YdfZ is a small selenium delivery protein from the Enterobacteriaceae. The site in question is a patch of strands and adjoining loops, and the design facing it is a helical minibinder of 66 residues.

Target sequence: MSPVMRGNPRALAVSLKGENTMMTYDRNRNAITTGSRVMISGTGHTGIIKAIESEGLDAGQIRRGKTVIVEGCEGKFAPVELIRLGMN

Starting binder: SELEREIARLEALIKKYTALIEKYVEKKQASSGGTAKKYQKKINKLAGKLEKAQFKLKEKRAELAS

The predicted pose of the binder on its target:
């Protein structure tokens, strides 16, 4: 039996597993996932999120850790250093 | 040298657009409702300009290196 959402942020963080999609939050708390277009704070480099490394991590660890791979950008980035471009 | 001046101009534009996006993100964070939506529209417009400038810069740097 899968855990069910009970209004608990921790339980909410695992609700996306069946879709094989990870969601986290950028610098200004907008949702970002694979496919989101982002800007890297400070450098202005832009790209599309290719992956969010979330295995074994809680939401805070994902958001502050170098967990995001951005297409066309070297290295990994923390969600808190990203700025989602556009609203869709 | 003309190409180098164009590259410098593009680098300055990118710094400008990056700083403006970061500014409007902070203003959006401090606002709500229609005001926050207004800032998001500004961010989207600047993001388009930033992406165009980044593409042109990549082209000009490739041209310089050739």
């Amino acid at each position: 039996m899968s855990p069910v959402m009970r209004g608990n942020p921790r339980a909410l963080a695992v609700s996306l597993k069946g879709e094989n999609t990870m969601m986290t939050y950028d610098r200004n708390r907008n949702a970002i996932t694979t496919g989101s277009r982002v800007m890297i704070s400070g450098t202005g480099h832009t790209g599309i999120i290719k992956a969010i490394e979330s295995e074994g991590l809680d939401a805070g660890q994902i958001r502050r850790g170098k967990t995001v791979i951005v297409e066309g950008c070297e290295g990994k980035f923390a969600p808190v250093e990203l700025i989602r471009l556009g609203m869709n | 040298s003309e190409l180098e001046r164009e590259i410098a101009r593009l680098e300055a534009l990118i710094k400008k657009y990056t700083a403006l996006i970061e500014k409007y993100v902070e203003k959006k964070q401090a606002s709500s409702g229609g005001t926050a939506k207004k800032y998001q529209k500004k961010i989207n417009k600047l993001a388009g300009k930033l992406e165009k400038a980044q593409f042109k810069l990549k082209e000009k740097r490739a041209e310089l290196a050739s």

Every structure and binding change here is computed, not measured at the bench.

At the start, the binder's first helix lays T18, I21 and V25 across a surface that includes the target's M39 and I83. On its second helix, A47 meets target L85, E51 pairs with target R37, and Q54 hydrogen bonds to the backbone of target G44. Each mutant is built on, and compared with, the best design so far, called the parent sequence.

Is binding up, down or flat after A47I?

Prediction: Up. Alanine on the second helix reaches only the target's L85, while isoleucine also rests against target R37. The larger hydrophobic side chain probably fills this space better. Elsewhere, binder E22 trades a backbone hydrogen bond for a salt bridge with target R27. This mutant becomes the parent sequence.

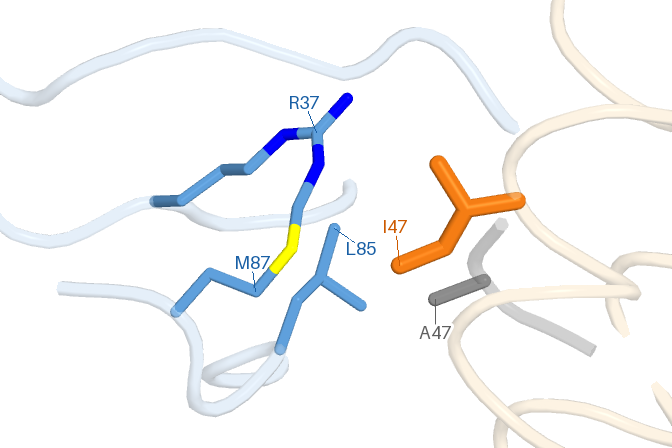
A47I, with the old side chain in gray, the new one in orange, and target R37, L85 and M87 in blue. Here and below, any dashes link polar atoms that lie close in one sampled model; the text follows the consensus of the predictions, so the two can differ.

Does I14N/E22N help or hurt?

Prediction: Hurts. On the first helix, position 14 only grazes the target either way. Asparagine at 22 replaces the salt bridge to target R27 with a hydrogen bond and gives up contact with target M39 and I83, and the binder shifts. Lost hydrophobic contact may matter, but either mutation could be responsible.

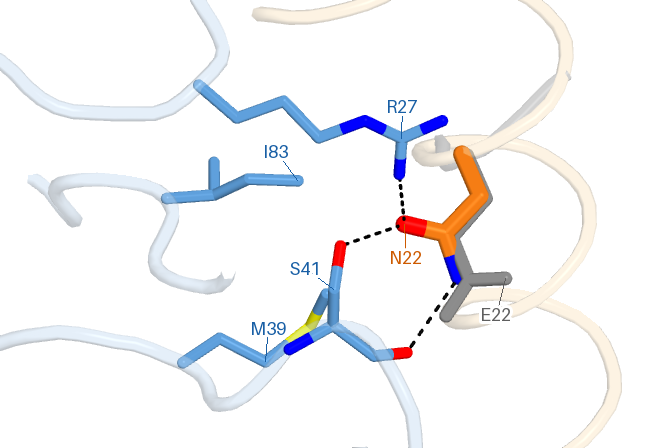
E22N near target R27, M39, S41 and I83, with the old binder laid onto the new pose.

Does N44D/L50H weaken or strengthen the association with the target?

Prediction: Weakens it greatly. Both mutations lie on the second helix. Position 44 loses a faint contact with target M87, while histidine at 50 keeps leucine's contact with target M39 but not G44. The binder moves, and its E22 loses the salt bridge to target R27. The effects of the two mutations cannot be separated.

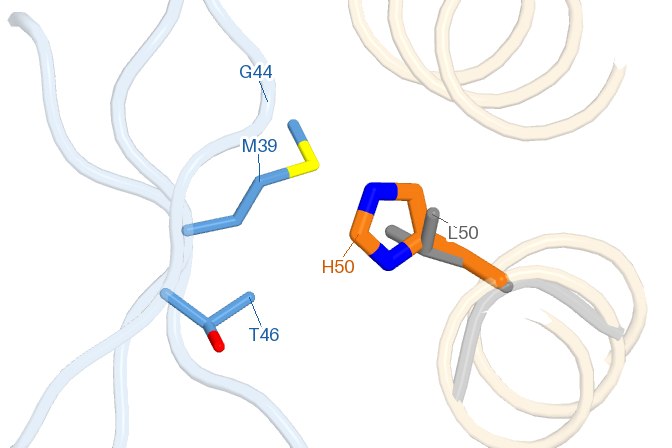
L50H near target M39, G44 and T46, with the old binder superimposed on the new pose.

Up, down or flat: where does L50N leave binding?

Prediction: Flat. Leucine's contact with target M39 and G44 gives way to a hydrogen bond from asparagine to the G44 backbone. Glycine leaves its backbone accessible to a small amide, and the new bond plausibly offsets the lost packing. The parent sequence stays as it is.

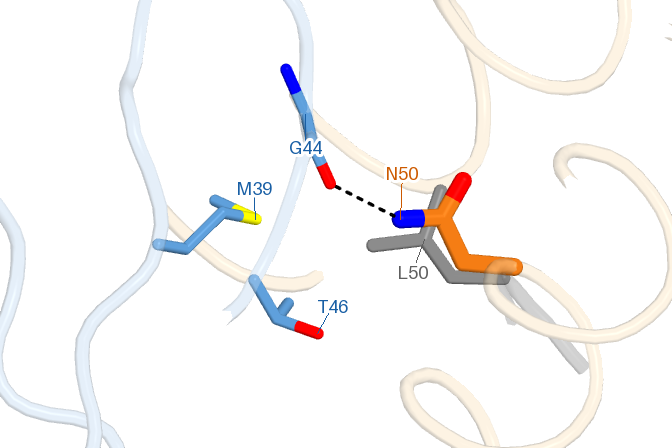
L50N beside target M39, G44 and T46.

Does V25N help or hurt?

Prediction: Hurts badly. Both valine and asparagine sit against target I83 from the first helix, but a polar amide is probably a poor partner for that hydrocarbon side chain. Binder E22 also loses its salt bridge to target R27, and binder Q40 its hydrogen bond to the backbone of target L85.

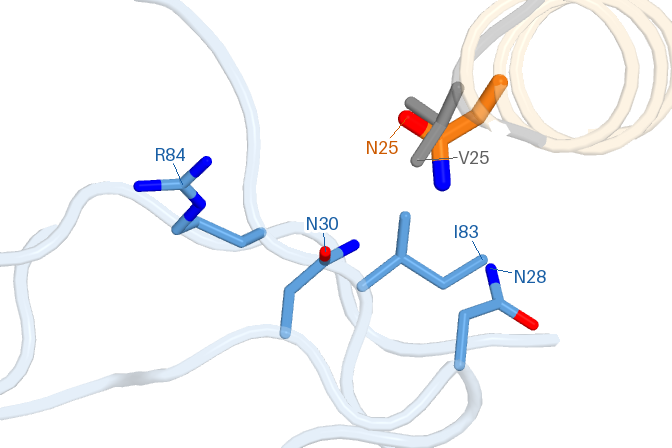
V25N among target N28, N30, I83 and R84.

Is the association weaker or stronger with T18Q/E51H?

Prediction: Weaker. Glutamine at 18 covers target M39 and G44 much as threonine does. On the second helix, histidine at 51 keeps the hydrogen bond to target T46 but loses glutamate's salt bridge to target R37. The missing charge pair is a reasonable suspect, although neither mutation is tested alone.

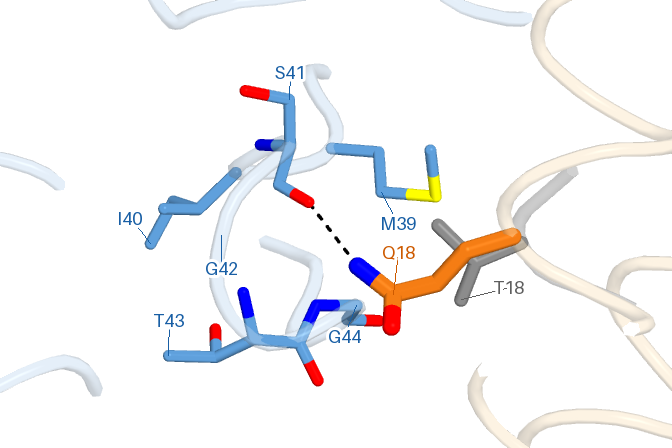
T18Q beside the target stretch from M39 to G44.

Does binding go up, go down or stay flat with E22I/L50N?

Prediction: Up. Isoleucine at 22 gives up the salt bridge to target R27 and the hydrogen bond to S41, and lies against target M39, S41 and I83. Binder N50 again bonds to the backbone of target G44, and binder Q54 gains a hydrogen bond and packing with target H45.

Since L50N alone is neutral, the gain points to E22I, perhaps in concert with N50. A hydrophobic side chain seems to suit this surface better than a charged one. Both mutations join the parent sequence.

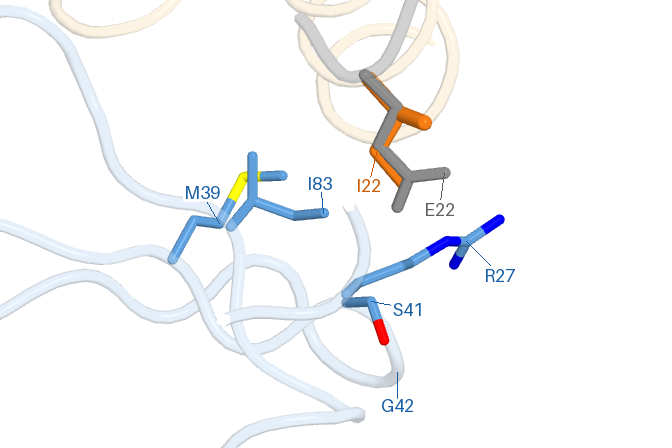
E22I among target R27, M39, S41 and I83.

Does I14Q/Q40M help or hurt?

Prediction: Hurts a great deal. Glutamine at 14 turns a glancing contact with target T43 into a hydrogen bond to its backbone. On the second helix, methionine at 40 loses glutamine's light touch on target G86. These contacts do not explain so large a drop.

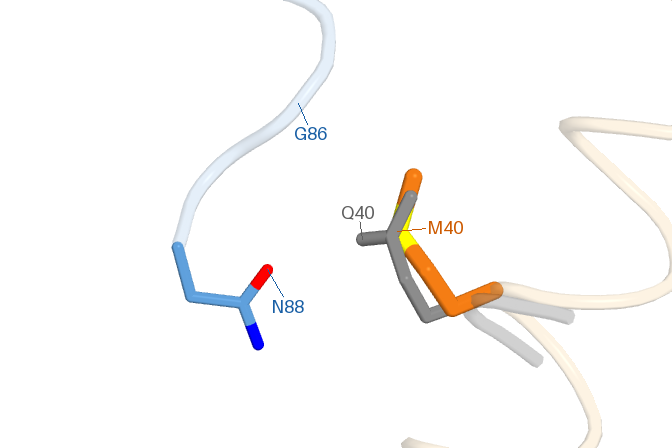
Q40M near target G86 and N88.

Does I22H weaken or strengthen the binder's hold?

Prediction: Weakens it sharply. Histidine still meets target S41 and I83, but leans against target R27 in place of M39. The polar ring is probably a poor substitute for an aliphatic side chain that spans the target's methionine and isoleucine.

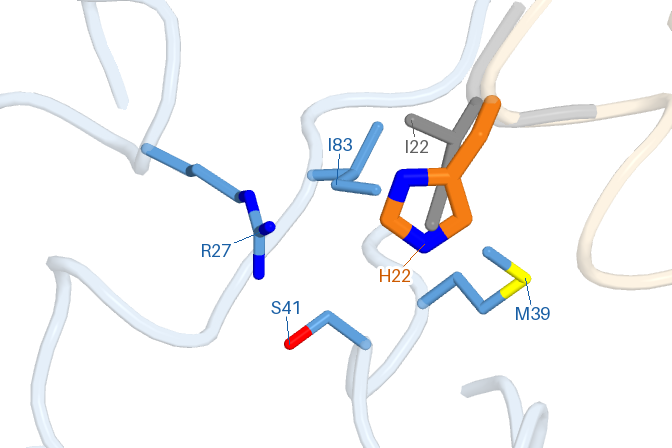
I22H with target R27, M39, S41 and I83.

After Q54T, is binding up, down or flat?

Prediction: Far down. From the second helix, glutamine hydrogen bonds to the backbone of target T43 and G44, and both bonds to and rests against target H45. Threonine merely brushes H45. It is polar too, but apparently too short to reach these partners.

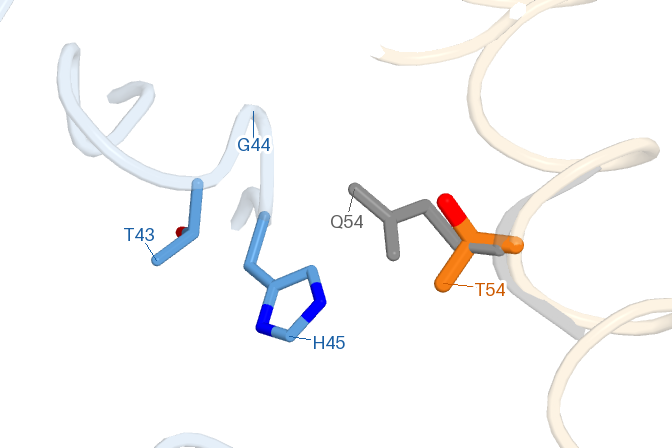
Q54T facing target T43, G44 and H45.

Does Q40M on its own help or hurt?

Prediction: Neither. Methionine settles against target G86, which glutamine only skims, while binder Q54 loses its packing against target H45. The mutation is not kept. Its neutrality suggests that I14Q drives the drop in I14Q/Q40M, alone or in combination, despite the hydrogen bond it adds.

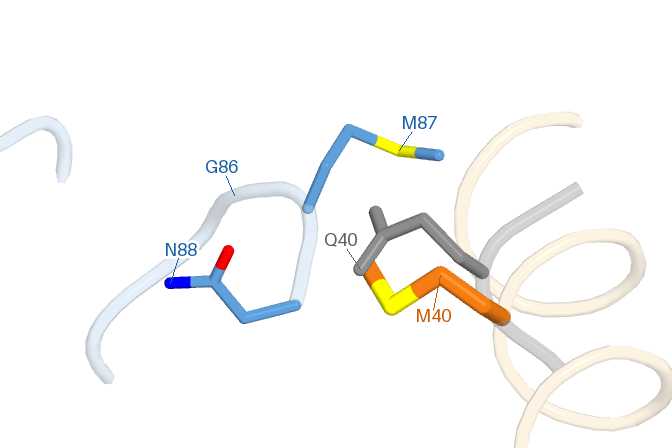
Q40M beside target G86, M87 and N88.

Does Q54S weaken or strengthen the association?

Prediction: Weakens it greatly. Serine makes no lasting contact with the target, so glutamine's bonds to target T43, G44 and H45 are gone. As with threonine, the likely lesson is that a short hydroxyl side chain cannot replace a long amide here.

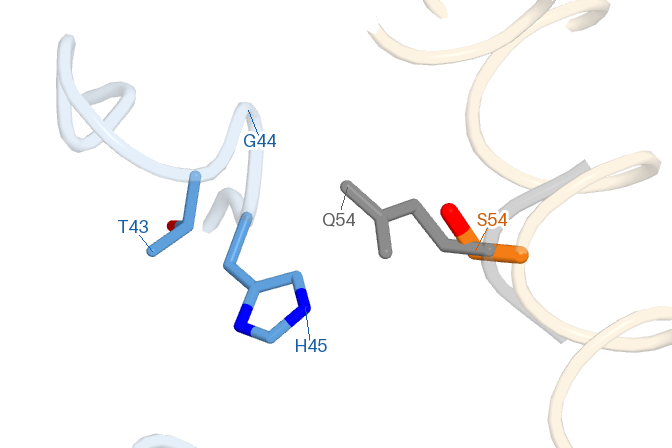
Q54S facing target T43, G44 and H45.

Up, down or flat: what follows Q40S?

Prediction: Flat. A marginal contact with target G86 becomes an equally marginal one with target M87. Glutamine, methionine and serine all fare similarly, as might be expected at the rim of an interface. The parent sequence keeps Q40.

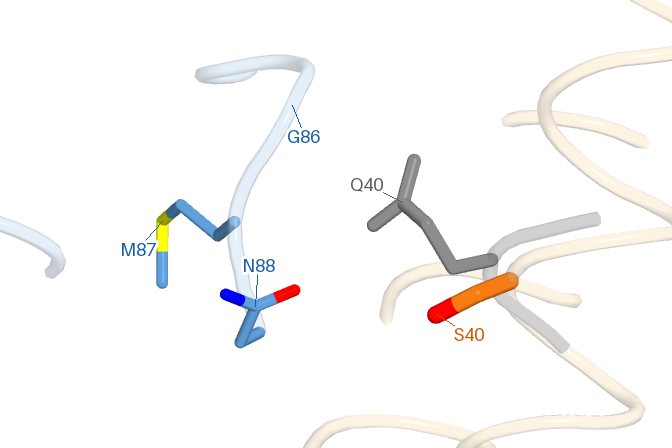
Q40S near target G86, M87 and N88.

Does E26R help or hurt?

Prediction: Neither. Glutamate on the first helix only grazes target N28. Arginine hydrogen bonds to it, but also brings a positive charge close to target R27, and binder I22 and Q54 lose some packing. Gains and costs may cancel, and the mutation is left behind.

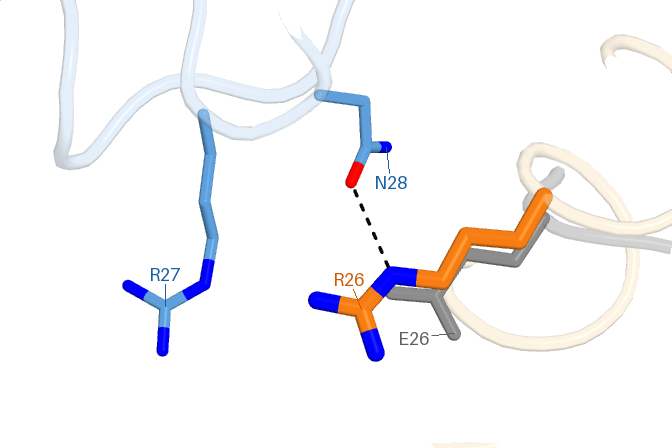
E26R beside target R27 and N28.

Does T18V/F55A make the association weaker or stronger?

Prediction: Stronger. Valine replaces threonine's hydroxyl with a methyl group, staying against target M39 while losing contact with G44. Position 55, on the second helix, has no stable target contact before or after. A more hydrophobic neighbor may suit M39, but the contacts show no clear gain and neither mutation can be credited alone. Both enter the parent sequence.

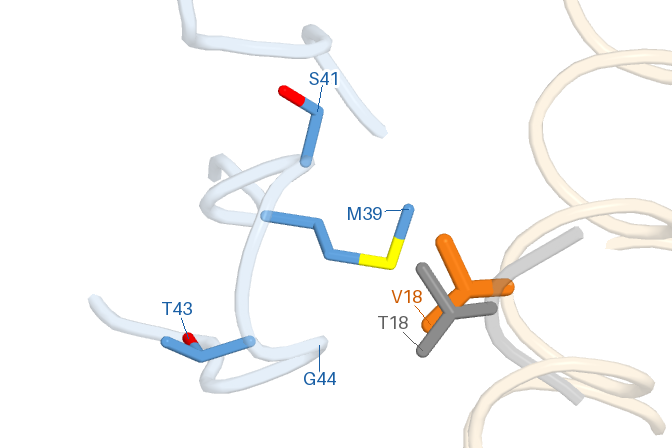
T18V near target M39, S41, T43 and G44.

Is binding up, down or flat with V25S?

Prediction: Down. Valine sits against target I83, whereas serine only brushes I83 and N28. Binder I22 also loses contact with target M39. Together with V25N, this suggests that position 25 needs a nonpolar side chain to cover I83.

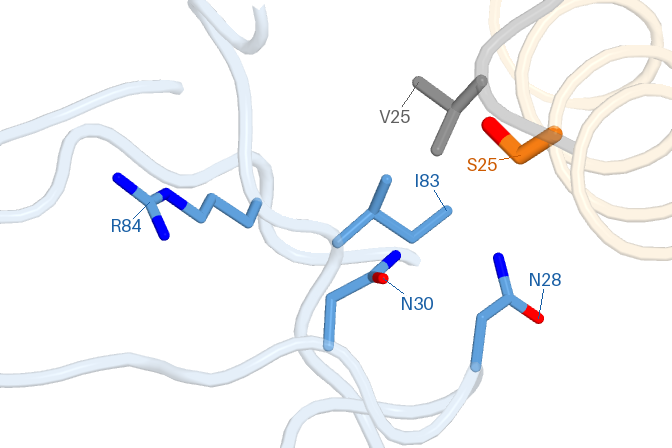
V25S among target N28, N30, I83 and R84.

Does I22E/Q40M help or hurt?

Prediction: Hurts. Glutamate at 22 recovers its salt bridge to target R27 and hydrogen bond to S41, but lacks isoleucine's contact with target M39. Methionine at 40 loses glutamine's bond to the backbone of target L85, and binder Q54 loses its bond to target G44. I22E is the likelier cause, though Q40M's neutral result comes from an earlier parent sequence in which Q40 lacks that bond.

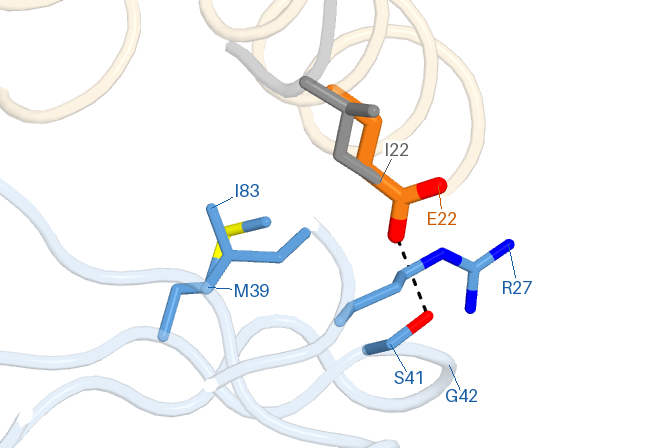
I22E among target R27, M39, S41 and I83.

The best design overall carries T18V/E22I/A47I/L50N/F55A. It is predicted to bind far better than the starting binder, and its interface is modelled with confidence.

Final binder: SELEREIARLEALIKKYVALIIKYVEKKQASSGGTAKKYQKKINKLIGKNEKAQAKLKEKRAELAS

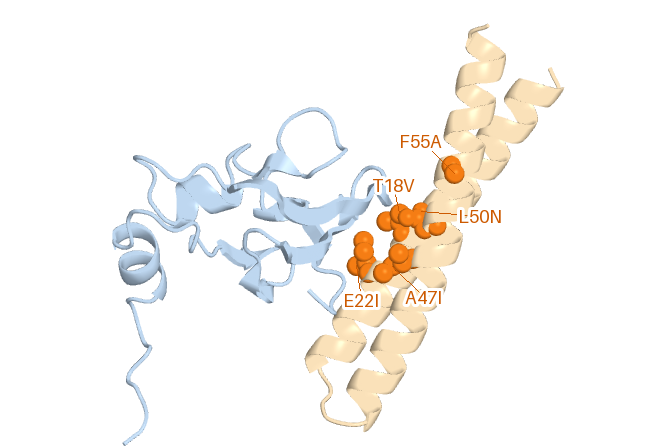
The final complex, with the target in pale blue, the binder in pale orange, and side chains that differ from the start as orange spheres.

Against YdfZ, the predictions favor aliphatic side chains over the target's M39, I83 and L85. The binder's V18, I21, I22 and V25 cover M39 and I83 from the first helix, and its I47 covers L85 from the second. At binder position 22, isoleucine appears preferable even to a glutamate that forms a salt bridge.

Beside that hydrophobic patch, they favor polar side chains with the reach to meet their partners. Binder Q54 is the clearest case, bonding to target T43, G44 and H45. Glutamate at 51, paired with target R37, is probably worth keeping, while position 50 accepts leucine or asparagine and positions 26 and 40 tolerate the single mutations tried.

In the binder, the predictions argue against polar residues at 25, histidine at 22, short hydroxyl side chains at 54 and, less directly, glutamine at 14.